Nanobody substitutions at the surface of speedy protein 1-A-like

The binder covers a mostly helical surface of speedy protein 1-A-like from Hyperolius riggenbachi, where aromatic and other nonpolar side chains lie among charged ones. It is a 116-residue nanobody with three binding loops, CDR1, CDR2 and CDR3. All structures and binding effects described here are computed, not measured.

Target sequence: MRRAFHKLLDDRAIEIFLQHDGCKRVSDKYLLAMVLVYFSRAGLSIAEYNIRNFYAALFLANQMEEDIPFYYSIFLFADWYFSSEEDFKEATKTLFRRMRFRAWVSREECRHVMKRLSHRGLRRKRMDHHGLAHRDFRMTIEECTAMEPGSGYVCDQCSRSRPRSWCCIMQ

Starting binder: QVQLVESGGGLVQPGGRLRLSCAASGFKNFKYITQWYRQSPGTERELVAAILDEVGEADYGDSVKGRFTISRDNAKTTVYLEMNSLKPEDTATYYCSAQKKFFEYWGRGTQVTVSS

Folding the sequences together gives this model.
Amino acid sequence: MRRAFHKLLDDRAIEIFLQHDGCKRVSDKYLLAMVLVYFSRAGLSIAEYNIRNFYAALFLANQMEEDIPFYYSIFLFADWYFSSEEDFKEATKTLFRRMRFRAWVSREECRHVMKRLSHRGLRRKRMDHHGLAHRDFRMTIEECTAMEPGSGYVCDQCSRSRPRSWCCIMQ
Amino acid sequence: QVQLVESGGGLVQPGGRLRLSCAASGFKNFKYITQWYRQSPGTERELVAAILDEVGEADYGDSVKGRFTISRDNAKTTVYLEMNSLKPEDTATYYCSAQKKFFEYWGRGTQVTVSS
């Protein structure tokens, strides 16, 4: 399963998407580890480690992990691989059902998966200004709980790496 | 701070109906995945129903499909479980759970008893 996931990350289309997410707001190592967890929970075959399931899983990971999810770059790139927004939503629902609705990933499980992943495309640390507290494994859950949820503030780096500034405004 | 409170449990005859509520308080943004679980003594917790926030999509355990319906109010602060055609096998403590990020919240449960 790790080999199939690493081969998926070698796909040129996915590489271009990951480069486009310059702030790593929607595709840092933590969120990509969650994608692998979802692929495993859904019992995906090697053939199902594909671009459509990558975007569906990444969408779910952002929905579950982020206080203010930012889906614009996911939708922009997913548009090439889905016939409609409804097709994308249906793929997401199908994946969610195949996981038996187990979309929550504990910080400890994610930490464990991240330690076993060593692909070059996974060297992705989210930029500090997008809220990194829940990525700091030295902090206890109680310390993380005491922190304010991340905000949807606009950042210059997101604006320059995307066609529109709203990539950081969604609240 | 953050609390989930179940209500609406009780004693009902076979074939009856009940409506469980899961009220969420202390959340700054109630966009969590919400699930109903149940547990009878001596068994593991069983997933009964789940609802994904924005899509409004729901799924059900095989034993309750067609009889139970999960829904959420417009303010997204309360999740409901409508239980119809209740059977003695549905007797259990019903728990609601809400999950997002590293947060996992559980209510204290509400008892449902189906017997004549």
């Amino acid at each position: 399963m790790r080999r199939a996931f690493h081969k998926l990350l070698d796909d040129r289309a996915i590489e271009i998407f990951l480069q486009h997410d310059g702030c790593k707001r929607v595709s840092d190592k933590y969120l990509l580890a969650m994608v692998l967890v979802y692929f495993s929970r859904a019992g995906l075959s090697i053939a199902e480690y594909n671009i459509r399931n990558f975007y569906a899983a990444l969408f779910l990971a952002n929905q579950m992990e982020e206080d203010i999810p930012f889906y614009y770059s996911i939708f922009l790139f997913a548009d090439w691989y889905f016939s409609s927004e409804e097709d994308f939503k249906e793929a997401t629902k199908t994946l969610f059902r195949r996981m038996r609705f187990r979309a929550w990933v504990s910080r400890e499980e994610c930490r464990h998966v991240m330690k076993r992943l060593s692909h070059r495309g996974l060297r992705r640390k989210r930029m500090d200004h997008h809220g990194l507290a829940h990525r700091d494994f030295r902090m206890t859950i109680e310390e993380c709980t005491a922190m304010e949820p991340g905000s949807g503030y606009v950042c210059d780096q997101c604006s320059r790496s995307r066609p529109r500034s709203w990539c950081c405004i969604m609240q | 701070q953050v609390q989930l409170v179940e209500s609406g449990g009780g004693l009902v005859q076979p074939g009856g109906r009940l409506r469980l509520s899961c009220a969420a308080s202390g959340f700054k943004n109630f966009k969590y995945i919400t699930q109903w679980y149940r547990q009878s003594p001596g068994t593991e917790r069983e997933l009964v129903a789940a609802i994904l926030d924005e899509v409004g999509e729901a799924d059900y355990g095989d034993s309750v499909k067609g009889r139970f319906t999960i829904s959420r109010d417009n303010a997204k602060t309360t999740v409901y479980l409508e239980m119809n055609s209740l059977k003695p096998e549905d007797t259990a403590t019903y728990y609601c759970s809400a999950q997002k990020k590293f947060f996992e919240y559980w209510g204290r449960g509400t008892q449902v008893t189906v017997s004549s």

Numbering runs sequentially along each chain, not by an antibody scheme. Each design is made from, and compared with, the baseline, meaning the best binder so far.

Design 1. Is there any binding benefit from D to N at position 53 and E to K at 57 in CDR2, with K to R at 100 in CDR3? Binder D53 grazes target Q63, E57 forms salt bridges with target K93 and R97, and K100 touches target M64 and hydrogen-bonds to the E66 backbone. Result: None; the set is a predicted liability. No reliable pose emerges, but reversing a charge beside two basic target residues may cause repulsion.

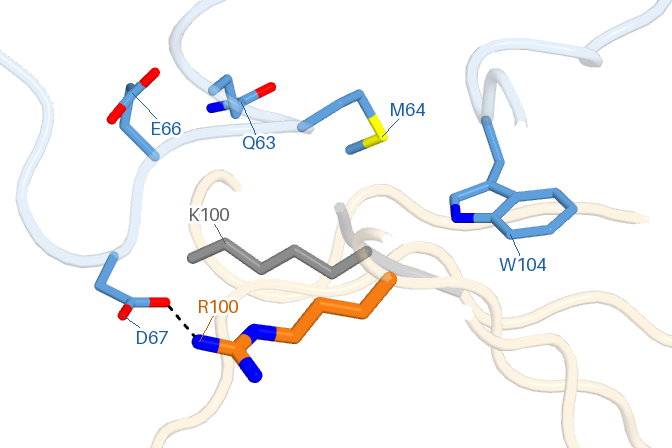
K to R at position 100 near target M64 and E66, with the old side chain gray, the new one orange and target residues blue. Here and below, any dashes link polar atoms that lie close in one sampled model; the description keeps to bonds found in a majority of the models.

Design 2. Do K to F at position 101 and F to I at 102, in CDR3, bring a gain, a loss or neither? Binder K101 hydrogen-bonds through its backbone to target M64 and W104 and pairs with D67, while F102 rests against target H134, I141, C144 and T145. Result: A predicted loss. The new contacts are uncertain, though phenylalanine cannot keep the lysine's salt bridge.

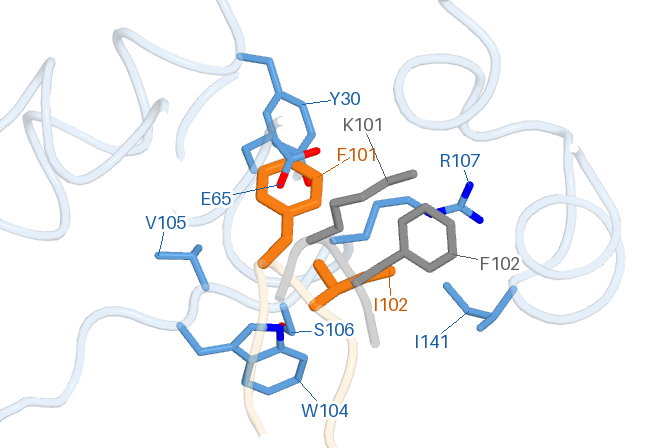
K to F at position 101 and F to I at 102, overlaid on the baseline pose near target E65, W104 and I141.

Design 3. Would L to A at position 52 and D to E at 59, in CDR2, make a stronger or weaker candidate? Binder L52 touches target F96, and D59 touches target R97 and F101. Result: Weaker, the prediction suggests. The binder cannot be placed with confidence; alanine may be too short to cover target F96.

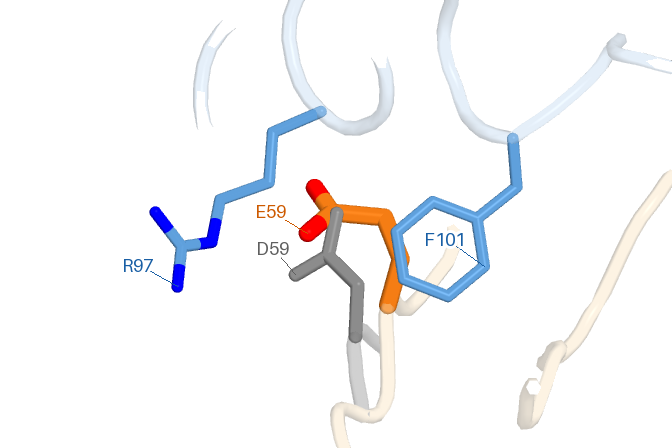
D to E at position 59 beside target R97 and F101.

Design 4. Is binding damaged by Q to F at position 99, F to W at 102 and F to I at 103? In CDR3, Q99 touches target W104, F102 meets the patch around target I141, and F103 contacts target W104 and T145. Result: It is; predicted binding suffers. Without a dependable pose, the cause remains open.

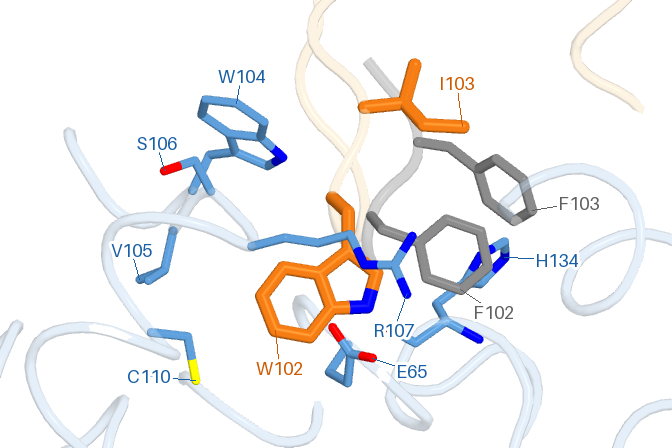
F to W at position 102 and F to I at 103 near target W104, R107 and H134.

Design 5. How would binding shift with K to R at position 28 in CDR1 and E to P at 104 in CDR3? Binder K28 has no steady partner, and E104 lies against target W104. Result: It is expected to weaken. The pose is unresolved, but proline restricts the backbone and could distort CDR3.

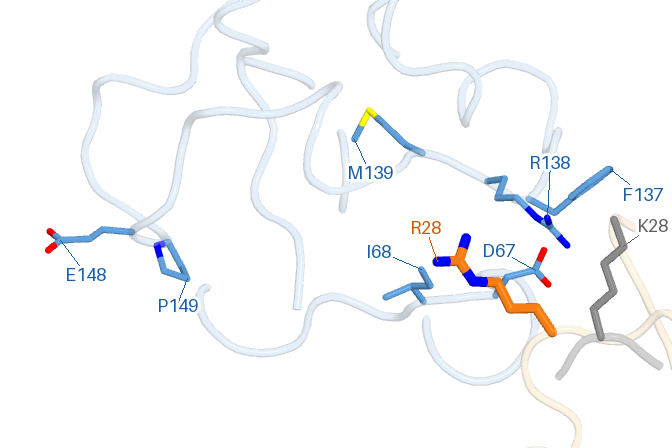
K to R at position 28, shown with target D67, F137 and E148.

Design 6. What is the impact of L to F at position 52, D to E at 53 and V to T at 55? These CDR2 residues touch target F96, Q63 (lightly) and K93, respectively. Result: Negative, by prediction. No trustworthy pose shows which substitution is responsible.

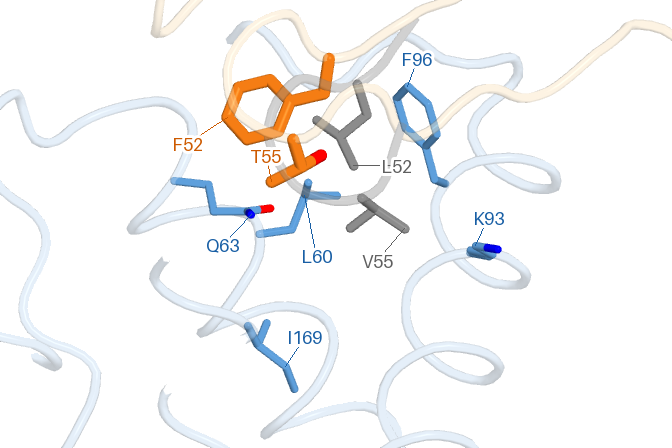
L to F at position 52 and V to T at 55 near target Q63, K93 and F96.

Design 7. Does binding benefit from K to L at position 28 in CDR1 and D to T at 53 in CDR2? The lysine has no lasting contact, and the aspartate only brushes target Q63. Result: No, the pair is a computed liability. The pose is uncertain, and the sparse original contacts do not explain the loss.

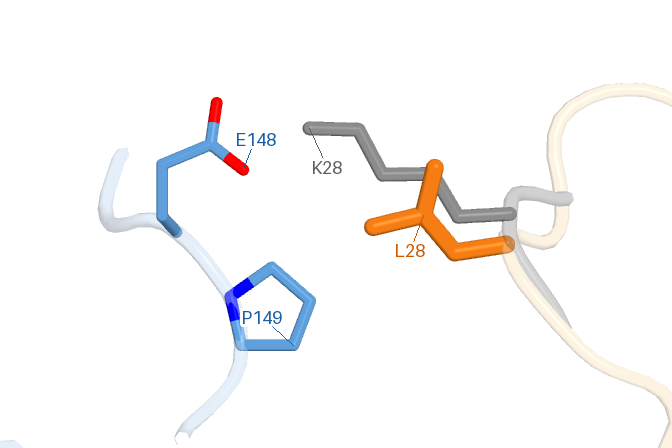
K to L at position 28, overlaid on the baseline pose near target E148 and P149.

Design 8. Do I to T at position 33, L to I at 52 and F to Y at 102 amount to a gain, a loss or neither? In CDR1, I33 touches target M64 and F96; binder L52 shares that phenylalanine, and F102 meets the patch around target I141. Result: A predicted loss, so the starting binder remains the baseline. No clear pose forms, though threonine's hydroxyl may suit the nonpolar site poorly.

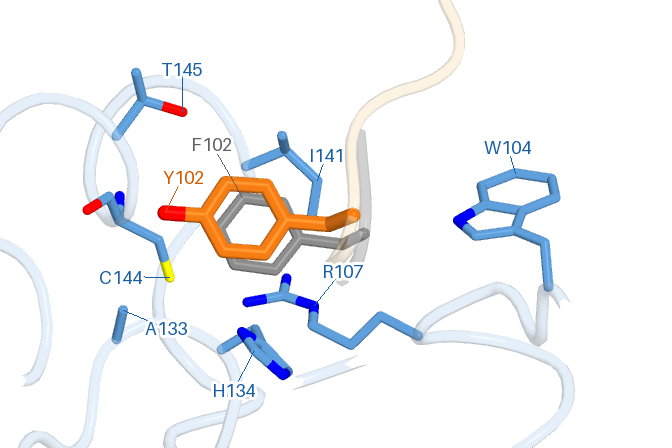
F to Y at position 102 among target H134, I141, C144 and T145.

Design 9. Is the candidate stronger or weaker with I to L at position 33 in CDR1 and F to Y at 103 in CDR3? Binder I33 touches target M64 and F96, while F103 touches target T145 and hydrogen-bonds through its backbone to target W104. Result: Stronger, as modelled, and this becomes the baseline. Binder L33 keeps both partners and adds target A103, whereas Y103 only skims its partners and K101 stops packing against target D67. Leucine's shape may fit the nonpolar patch better, but neither substitution is tested alone.

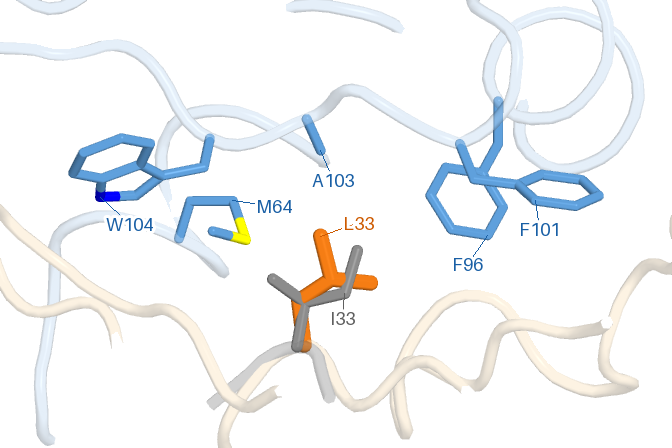
I to L at position 33 beside target M64, F96 and A103.

Design 10. Is binding harmed by L to F at position 52 and V to I at 55 in CDR2, with E to F at 104 in CDR3? In the baseline these touch target Q63, K93 and W104, respectively. Result: It isn't; predicted binding improves, and all three carry forward. Binder F52 spans target L60, Q63, M64 and F96, I55 adds target F59 and T92, and F104 stays against target W104. Larger nonpolar side chains probably bury more surface. Design 6 also contains F52, so the accompanying residues matter.

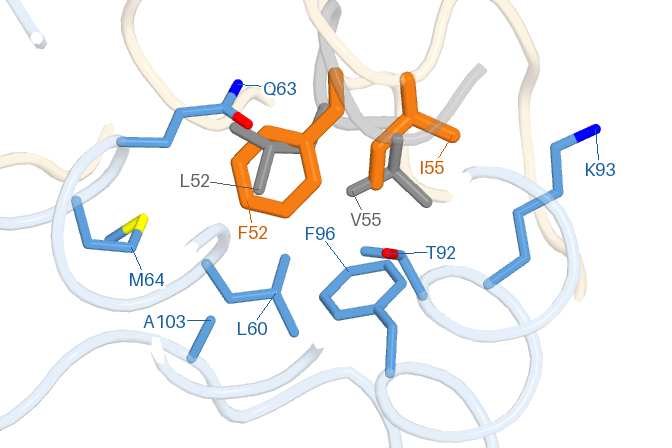
V to I at position 55 and L to F at 52 near target L60, M64, T92 and F96.

Design 11. How would binding move with L to N at position 33 in CDR1 and Q to R at 99 in CDR3? Binder L33 sits against target M64 and F96, and Q99 against target W104. Result: It is predicted to weaken sharply. There is no reliable pose, but burying an amide or a charge among these nonpolar groups is plausibly costly.

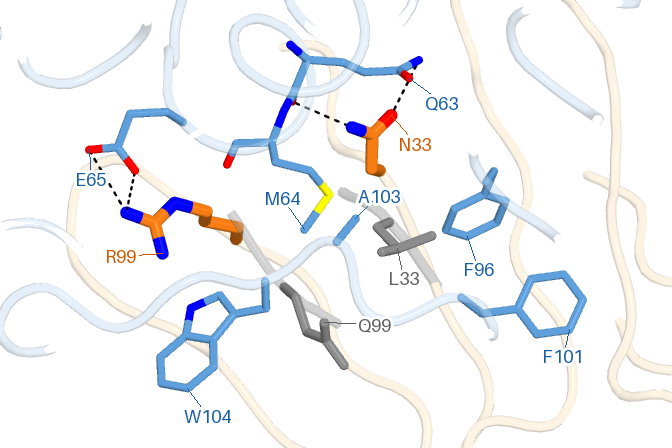
Q to R at position 99 and L to N at 33 near target M64, F96 and W104.

Design 12. What is the effect of F to L at position 52 and E to S at 54 in CDR2, with F to Q at 104 in CDR3? Binder F52 covers target L60, Q63, M64 and F96, E54 touches target F59, Q63 and Y71, and F104 meets target W104. Result: Strongly negative, as computed. Binder L52 loses target L60 and M64, S54 keeps only target Q63, and Q104 still meets the tryptophan. Thinner CDR2 packing is a likely contributor.

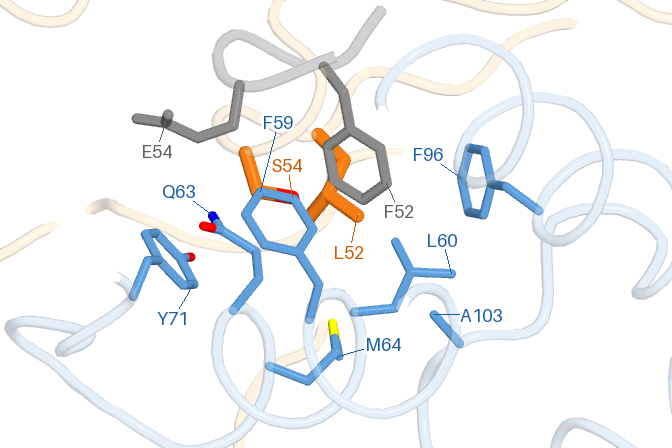
F to L at position 52 and E to S at 54 near target F59, L60, Q63 and M64.

Design 13. Is anything gained from E to W at position 57 in CDR2 and F to R at 104 in CDR3? Binder E57 forms a salt bridge with target K93, and F104 leans on target W104. Result: Nothing; the pair is a predicted liability. Binder W57 touches target K93 and F96 without the salt bridge, R104 stays on the tryptophan, and I55 loses target T92. The added bulk may displace CDR2, or arginine may replace the aromatic ring poorly.

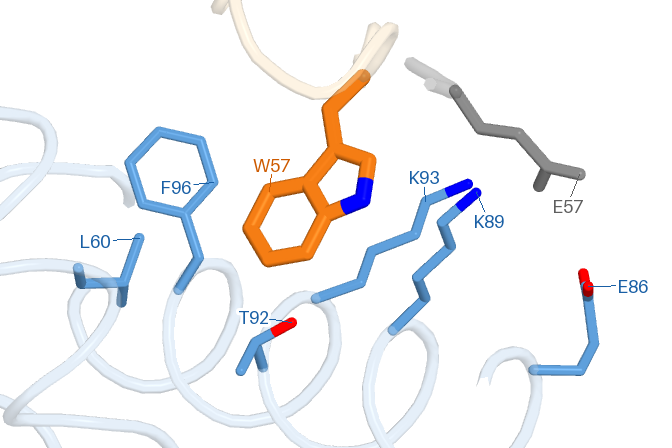
E to W at position 57 near target T92, K93 and F96.

Design 14. Is it a gain, a loss or neither to substitute K to T at position 28 in CDR1, with E to A at 57 and D to G at 59 in CDR2? Binder K28 grazes target T145, E57 pairs with target K93, and D59 pairs with target R97 and touches target F101. Result: A large predicted gain, giving a new baseline. Binder T28 has no steady contact, A57 meets target F96, and G59 brushes target F101. The binder's G56 backbone now hydrogen-bonds to target K93, while I55 picks up target Q63 and L33 regains target A103. Small side chains may let CDR2 settle closer, outweighing the lost salt bridges, though no single substitution can be credited.

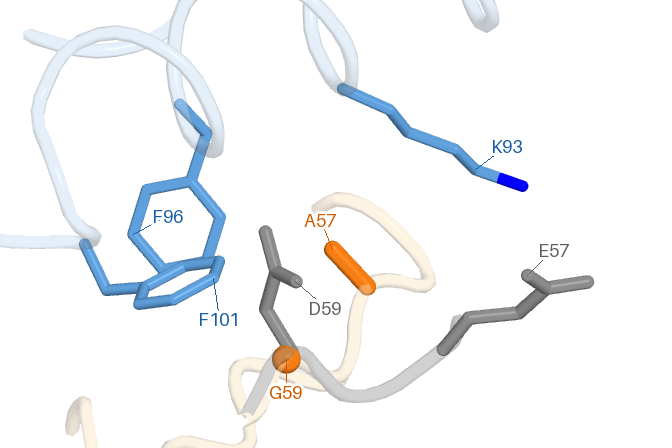
E to A at position 57 and D to G at 59 near target K93, F96 and F101, with the old binder overlaid on the new pose.

Design 15. Would F to R at position 102 and F to Y at 104, in CDR3, give a stronger or weaker candidate? Binder F102 touches target R107, H134, I141 and C144, and F104 touches target W104. Result: Neither; it is modelled as about equivalent, and the baseline stays. Binder R102 keeps only the like-charged target R107, Y104 stays on the tryptophan, and K100 loses its hydrogen bonds to the target backbone. These contacts do not explain why the prediction holds steady.

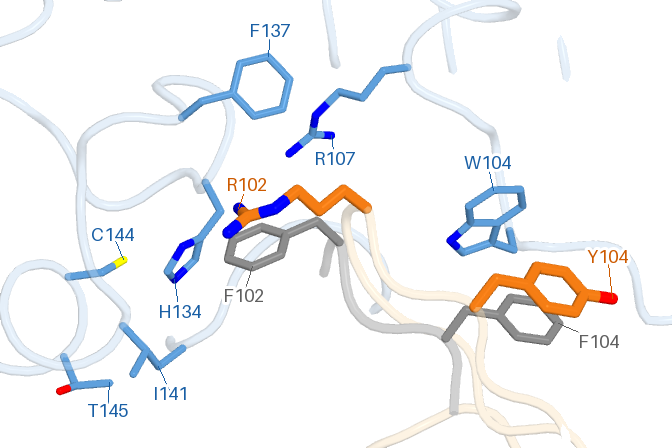
F to R at position 102 and F to Y at 104 near target W104, R107 and I141.

Design 16. Is binding damaged by I to L at position 55 in CDR2, with F to P at 102 and F to Y at 104 in CDR3? Binder I55 touches target F59, L60, Q63, T92 and F96, while the phenylalanines meet the target's I141 patch and W104. Result: It is; predicted binding suffers greatly. Binder L55 loses target L60 and Q63, P102 keeps only target I141, and Y104 retains its partner. Binder K101 gains contacts, but the G56 hydrogen bond disappears. Since design 15 tolerates Y104, proline's rigidity or leucine's different branching is the likelier cause.

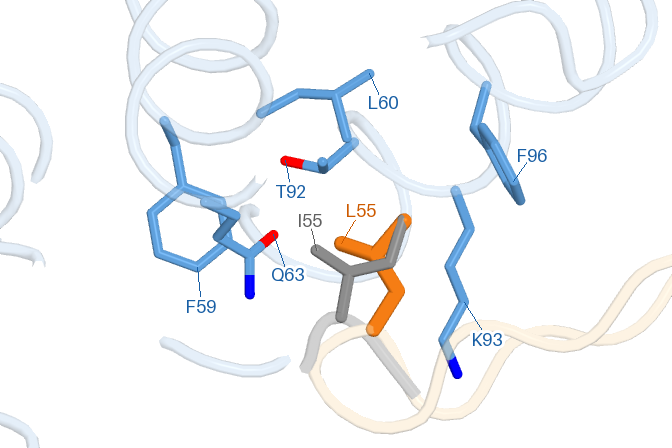
I to L at position 55 among target F59, L60, Q63, T92 and F96.

Design 17. How would binding shift with F to L at position 52 and G to D at 59, both in CDR2? Binder F52 covers target L60, Q63, M64 and F96, and G59 just reaches target F101. Result: It is expected to weaken, so neither is kept. Binder D59 touches target R97 and F101, but L52 loses target L60 and M64, and I55 loses target Q63. As in design 12, leucine may underfill the site, though the aspartate could also contribute.

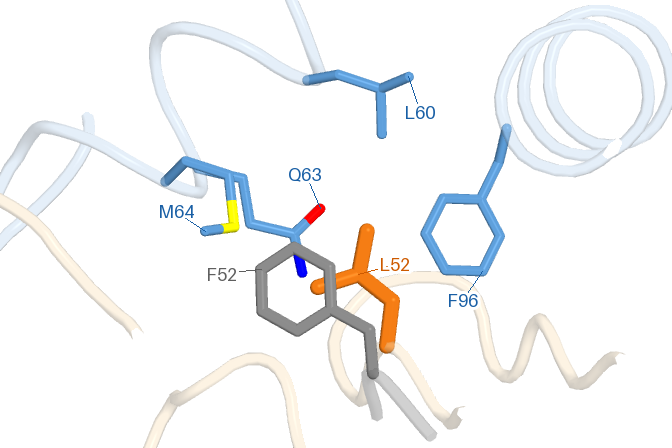
F to L at position 52 beside target L60, Q63, M64 and F96.

Design 14 is the best overall, with a confidently modelled interface and far better predicted binding than the start. It combines the substitutions of designs 9, 10 and 14.

Final binder: QVQLVESGGGLVQPGGRLRLSCAASGFTNFKYLTQWYRQSPGTERELVAAIFDEIGAAGYGDSVKGRFTISRDNAKTTVYLEMNSLKPEDTATYYCSAQKKFYFYWGRGTQVTVSS

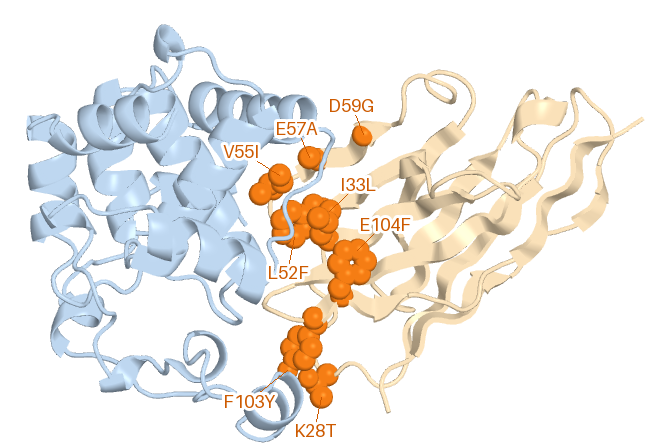
The final complex, with the target pale blue, the binder pale orange and side chains that differ from the start as orange spheres.

What does this target want from a binder? The predictions favor close nonpolar packing around target L60, M64 and F96, supplied by leucine at binder position 33, phenylalanine at 52 and isoleucine at 55. At binder positions 57 and 59 they favor small residues, even at the expense of salt bridges. In CDR3, the favored arrangement sets Q99 and an aromatic residue at 104 against target W104, which also hydrogen-bonds to the binder's Y103 backbone. Binder K100 and K101 bond to the target backbone, and K101 pairs with target D67. Binder F102 covers the patch around target I141, although one design tolerates arginine there.

The predictions disfavor designs with polar residues at binder position 33, smaller side chains at 52, lysine or tryptophan at 57, or proline at 102 or 104. Every design changes several residues together, so these preferences are inferences from combinations.